User: The target is a START-like domain-containing protein from a Bacteroidota bacterium: MVERVKLDLEFVIKSSPTILFQYLSTPSGLVEWFCDDVNIKGSKSYIFFWDGEENPAELVKKVNGKLVKFKLLNNPAEEYFQFEVTKDELTGDIGLLITDFVDADEVEDMNMIWESQVSDLRHALGLA

The starting design is a 67-residue minibinder: QATLSDILRRRRAVKRLVEEAMETFTDDDDIYERVRAQALAEGIDATEDQLRALFRRFVSRERRFQQ

Predicted structure:
């Protein structure tokens, strides 16, 4: 059995926090970097589409301009993924804090995988 | 059964194969044949339908970025 661990990754994103949050929290933004499509049914029921497959999810928490937290319904009940807009108090840099749950032996791989996703996000934002 | 990690891992792997194949080929059929063969050789866990969906997305995306 492989232990599941919480993974927190932070990336500097040279964008306004408002624009960044739109790309983290809306179907039109999310499809530019995170998934293939998103359908919302009601206020909290989401369907993410990856690779021709439906992945039902729940929006567990949303703080406008700050944070979205999602739970994939076919994953373990205590696990989630989360996107949070951050601001460095010293430099003013805007950042993205990503939370995921991964196998303990894949932490290094998942760092690289999330870096690839964030590279796509930067391209969508016109930053690279 | 697939976790977010499994999904993102597959997508990154296929994206790399598409980018590498496009260094050699410009025709979509040639690119797809190279990607499919290499995915099989590397044991990438993707169905034919998944592989075709990923191929279409990443070829289209790569062409936008290579202007």

How does it sit?

Model: All structures and outcomes here are a model's predictions, plausible but not verified by experiment. The binder docks through its first and third helices. On the first, L4, I7 and L8 cover a hydrophobic target surface that includes F34, W50, F81, I113 and W114. Binder R9, R10, R11, K15 and R57 form salt bridges with surrounding acidic residues, while the third helix lies across target D51 and reaches H123.

User: Binder A2 hydrogen-bonds through its backbone to target N75, and L8 rests on target I113, W114 and Q117. Does A2L+L8I compromise binding?

Model: Yes, predicted binding is weaker, so the starting design stays. L2 keeps the backbone bond, but I8 loses target Q117, and binder R12 displaces K15 as the partner of target D120. Isoleucine's shape may fit less well, though either replacement could be responsible.

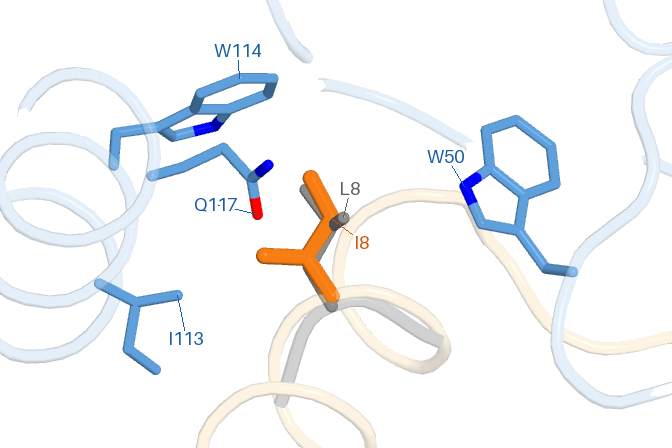
L8I beside target W50, I113, W114 and Q117, with the old side chain gray, the new one orange and target residues blue. Here and below, any dashes link polar atoms that lie close in one sampled model; the text goes by what most predictions agree on, which may be fewer bonds.

User: Binder I7 touches target W50, R11 pairs with target D36 and D51, and R12 lies against target M112, I113 and S116. Does A2S+I7K+R11D+R12L weaken or strengthen binding?

Model: It greatly weakens predicted binding, and the model cannot place this candidate reliably. Aspartate at 11 would probably be repelled by arginine's former partners, and lysine at 7 puts charge against an aromatic ring.

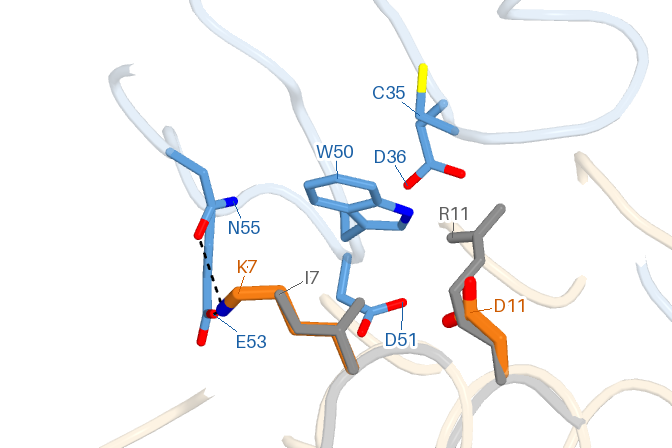
R11D and I7K near target D36, W50 and D51.

User: Binder T3 only grazes target R4 and N75, while K15 pairs with target D120. Can you tell me whether A2S+T3H+R11I+K15F improves or worsens binding?

Model: It worsens it in the prediction. H3 meets target R4 and P76, but I11 retains only W50 and F15 finds no lasting partner. Binder R57 also loses its bonds to the target backbone. Removing positive charges that face acidic residues is the likely cost.

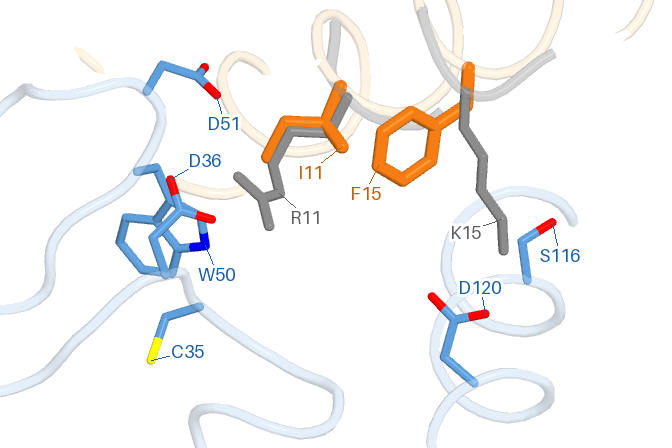
R11I and K15F near target D36, W50, D51 and D120.

User: Binder L4 sits among target F34, W50, F81 and W114, and S5 touches target M110. Binder R57 holds target D36 and the V31 and C35 backbone, while F65 touches target H123. Would L4K+S5W+R57H+F65H hurt the grip?

Model: Yes, the predicted loss is large, with no dependable docking. Burying lysine among aromatic rings is probably costly, and histidine lacks arginine's reach and reliable charge, but these effects cannot be separated.

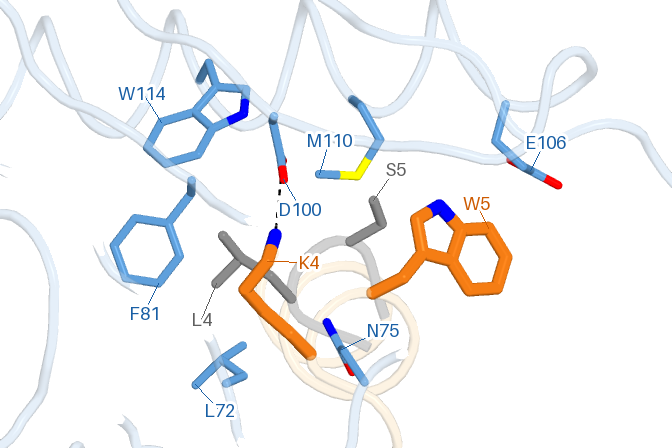
L4K and S5W near target L72, F81, M110 and W114.

User: Binder L54 leans on target D51. Is L54I a gain or a loss?

Model: A predicted gain, making this the best design so far. I54 touches the same D51, so the contacts do not explain it. The branched side chain may simply fit more snugly.

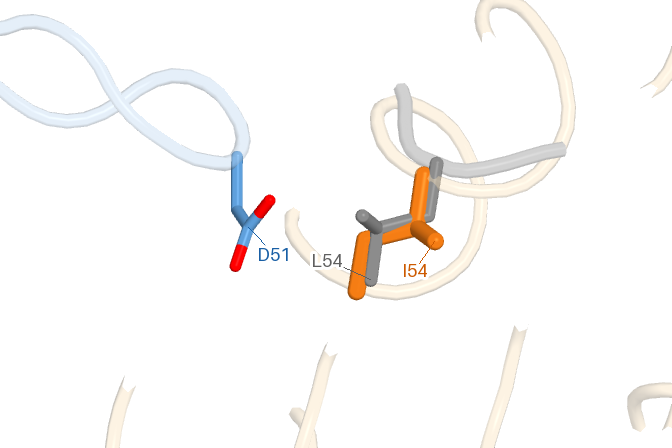
L54I beside target D51.

User: Binder Q1 touches target N74. Does Q1H compromise binding relative to the best design so far?

Model: No, it is predicted to match it, and is not kept. H1 also touches N74, suggesting that either polar residue suits the chain's tip.

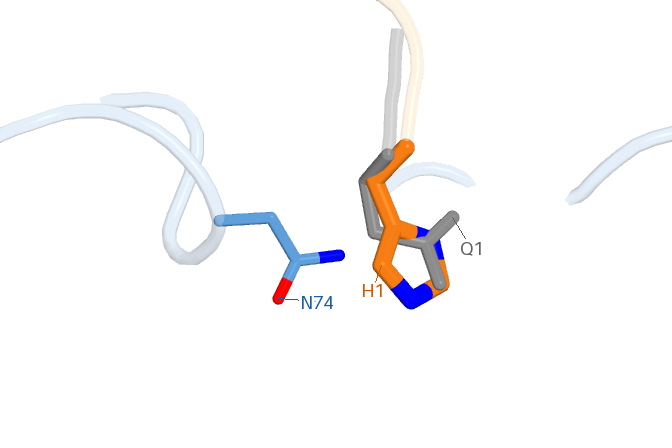
Q1H beside target N74.

User: Binder I54 rests on target D51, and R57 still holds target V31, C35 and D36. Does I54K+R57A weaken or strengthen binding?

Model: It weakens modelled binding sharply. K54 touches D51 without forming a salt bridge, and A57 makes no stable contact. Losing arginine's hydrogen bonds and charge pairing is the likeliest cause, although K54 may contribute.

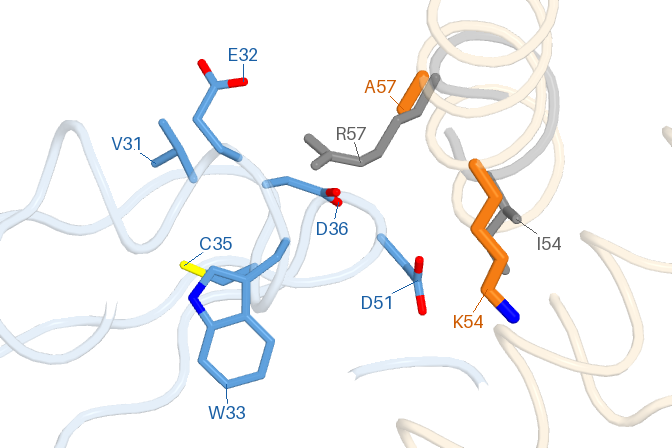
R57A and I54K near target V31, C35, D36 and D51.

User: Binder T3 skims target R4 and N75, while I7, K15 and F65 meet target W50, D120 and H123 respectively. Does T3S+I7P+K15H+F65V improve or worsen binding?

Model: It is predicted to worsen it greatly, and the binder's placement becomes uncertain. Proline lacks the backbone hydrogen that a helix needs, so it may distort the first helix, while histidine probably pairs poorly with D120.

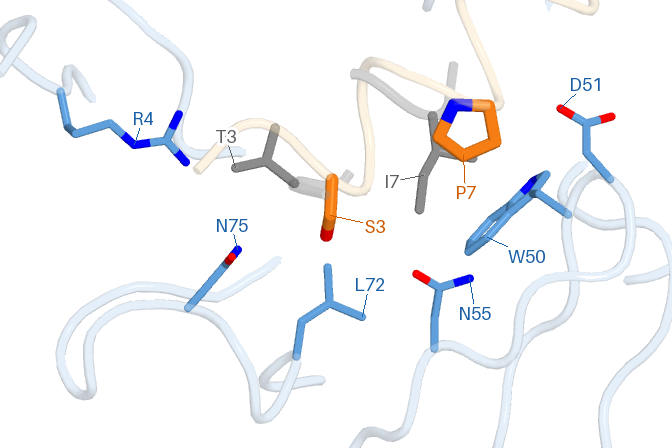
I7P and T3S near target R4, W50 and N75.

User: Binder Q1 meets target N74, L4 occupies the aromatic pocket, R12 lies on target M112, I113 and S116, and F55 has no regular target contact. Would Q1H+L4F+R12Y+F55V hurt the grip?

Model: No, predicted binding holds steady, and nothing is carried forward. F4 adds target L72 and D100, while Y12 loses M112, H1 only brushes N74 and V55 stays clear. The pocket seems to accept a larger hydrophobic residue, though gains and losses may cancel.

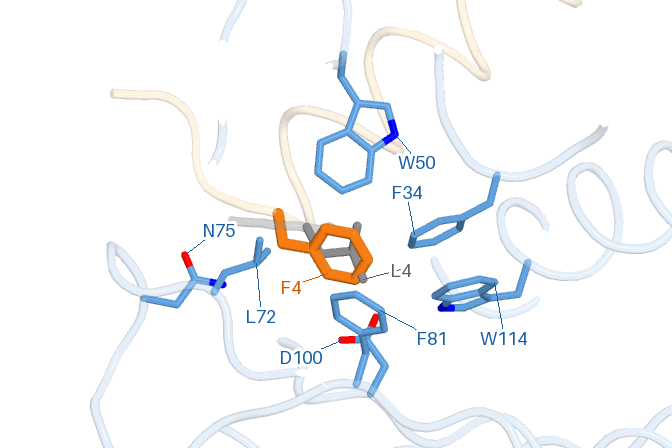
L4F among target F34, W50, L72, F81, D100 and W114.

User: Binder A53 touches target D51, and F65 touches target H123. Is A53I+F65Y a gain or a loss?

Model: Seemingly a gain in the model, and both join L54I in the best design so far. I53 and Y65 keep those partners. Binder K15 gains a hydrogen bond to target S116, while A2 loses its bond to N75. Isoleucine may cover D51 more fully, and tyrosine adds a hydroxyl, but neither is tested alone.

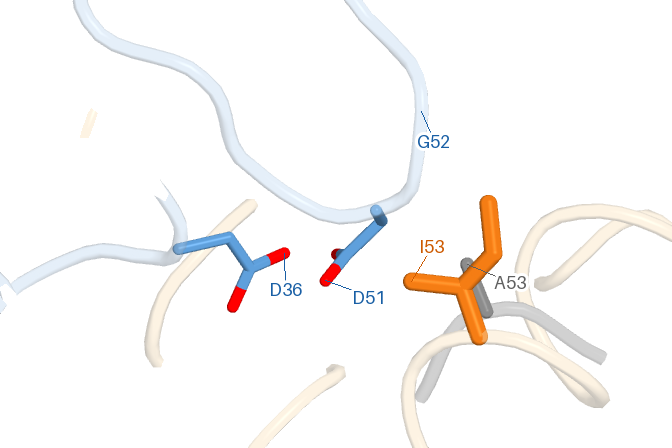
A53I near target D36, D51 and G52.

User: Binder S5 touches only target M110. Does S5Q compromise binding?

Model: No, the prediction is about level, so S5 stays. The longer Q5 reaches target V102 and D103, hydrogen-bonding to R4 and the D103 backbone, while binder L8 loses target I113. Extra polar contacts may only repay the cost of shedding water.

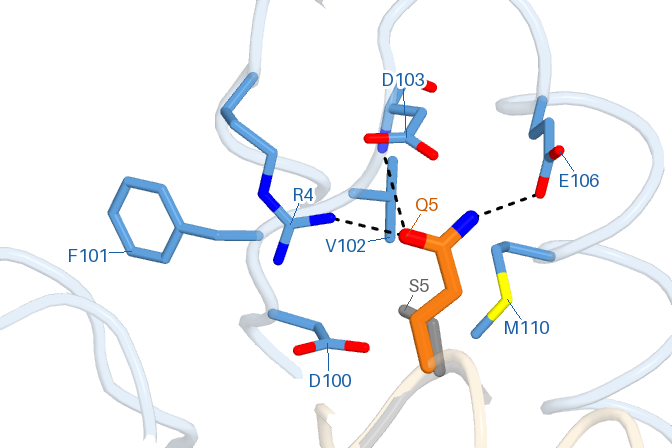
S5Q near target R4, V102, D103 and M110.

User: Binder K15 now bonds to target S116 as well as D120. Does K15T weaken or strengthen binding?

Model: It weakens predicted binding. T15 holds neither partner, and binder R12 slips off target M112 and S116. This single replacement suggests that lysine's length and charge matter here.

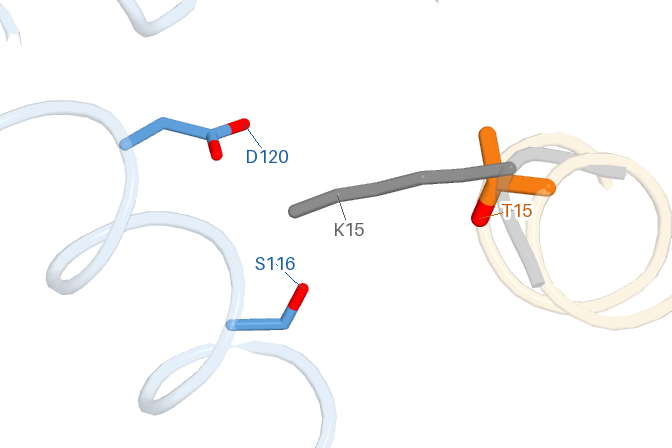
K15T near target S116 and D120.

User: Binder E33, on the second helix, has no persistent target contact. Can you tell me whether E33R improves or worsens binding?

Model: Neither; it looks neutral in the model and is dropped. R33 also stays clear of the target, so positive charge probably needs a nearby partner to help.

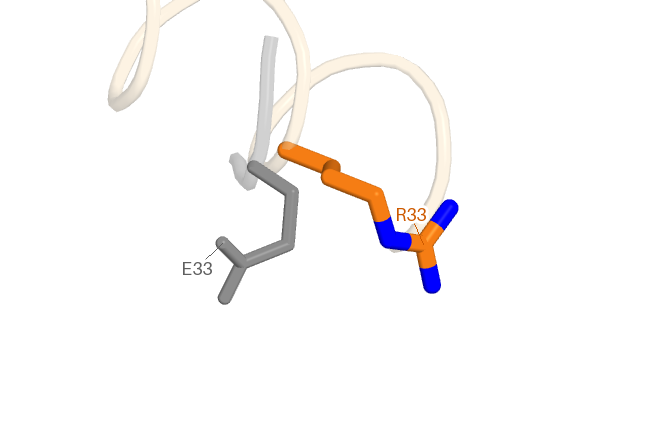
E33R, with no target residue near enough to draw.

User: Binder Q1 meets target N74, S5 meets target M110, and R12 lies on target M112, I113 and S116. Binder L17 sits outside the interface. Would Q1H+S5Q+R12Y+L17A hurt the grip?

Model: No, it is predicted to improve it, and all four enter the best design so far. Q5 hydrogen-bonds to target R4, E106 and the D103 backbone, H1 and Y12 keep their predecessors' partners, and A17 stays clear. The backbones of binder A2 and L4 bond to target N75, although L4 and L8 shed some packing. Q1H and S5Q each look neutral alone, so the gain may come from R12Y, L17A or the combination.

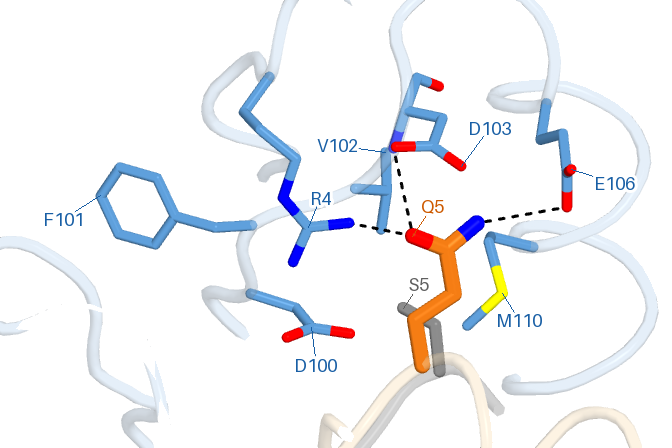
S5Q near target R4, V102, D103, E106 and M110.

User: Binder T3 now touches target N75, Q5 has its hydrogen bonds, Y12 covers target M112, I113 and S116, and Y65 meets target D120 and H123. Is T3L+Q5Y+Y12W+Y65R a gain or a loss?

Model: A predicted loss. L3 keeps N75 and R65 forms a salt bridge with D120, but W12 loses S116, and Y5 trades glutamine's hydrogen bonds for a bond to target D109. Target E106 loses its pairing with binder R9 and lies close to the like-charged binder D6. The bulkier rings may disturb this polar network.

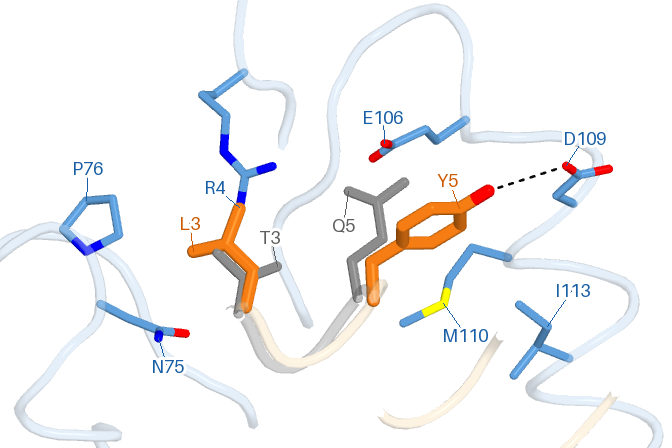
Q5Y and T3L near target N75, E106, D109 and M110.

User: Binder Q5 bonds to target R4, D103 and E106, R11 pairs with target D36 and D51, I54 touches D51, and R57 holds target V31, C35 and D36. Does Q5N+R11H+I54V+R57K compromise binding?

Model: Yes, severely, according to the model. N5 bonds to target R4 and D100 but misses D103 and E106. H11 hydrogen-bonds to D51 without arginine's salt bridges, V54 still touches D51, and K57 keeps C35 and D36 but loses V31. These shorter side chains probably give up too much together.

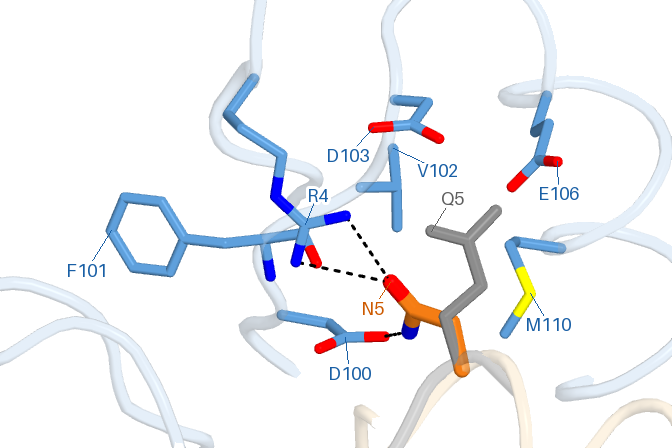
Q5N near target R4, D100, D103 and E106.

User: Which design ranks best overall?

Model: The one carrying Q1H+S5Q+R12Y+L17A+A53I+L54I+F65Y, predicted to bind far better than the start, with a confidently modelled interface.

Its sequence is: HATLQDILRRRYAVKRAVEEAMETFTDDDDIYERVRAQALAEGIDATEDQLRIIFRRFVSRERRYQQ

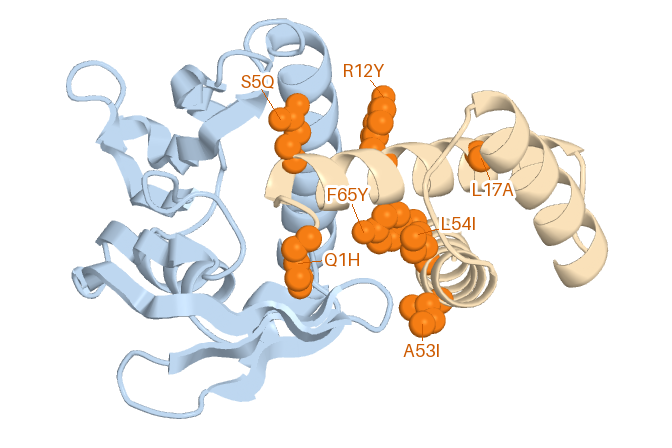
The final complex, with the target pale blue, the binder pale orange and side chains that differ from the start as orange spheres.

User: What does this target want from a binder?

Model: The predictions favor a hydrophobic center ringed by long, positive side chains. Binder position 4 suits leucine, or possibly phenylalanine, in the aromatic pocket, with I7 on target W50 and L8 on target W114. Binder R11 and R57 serve target D36 and D51, with R57 also holding the backbone, and K15 serves target S116 and D120. Binder R9, R10 and R61 add salt bridges but are never varied.

Isoleucine at binder position 54 is favored on its own. Binder I53 over target D51, Q5 near target D103, Y12 on target I113 and Y65 by target H123 are supported only in combinations.

The predictions argue against shortening K15 and, from grouped replacements, against replacing R11 or R57, putting charge at 4 or 7, placing proline in the first helix, or adding a bulky ring at 5.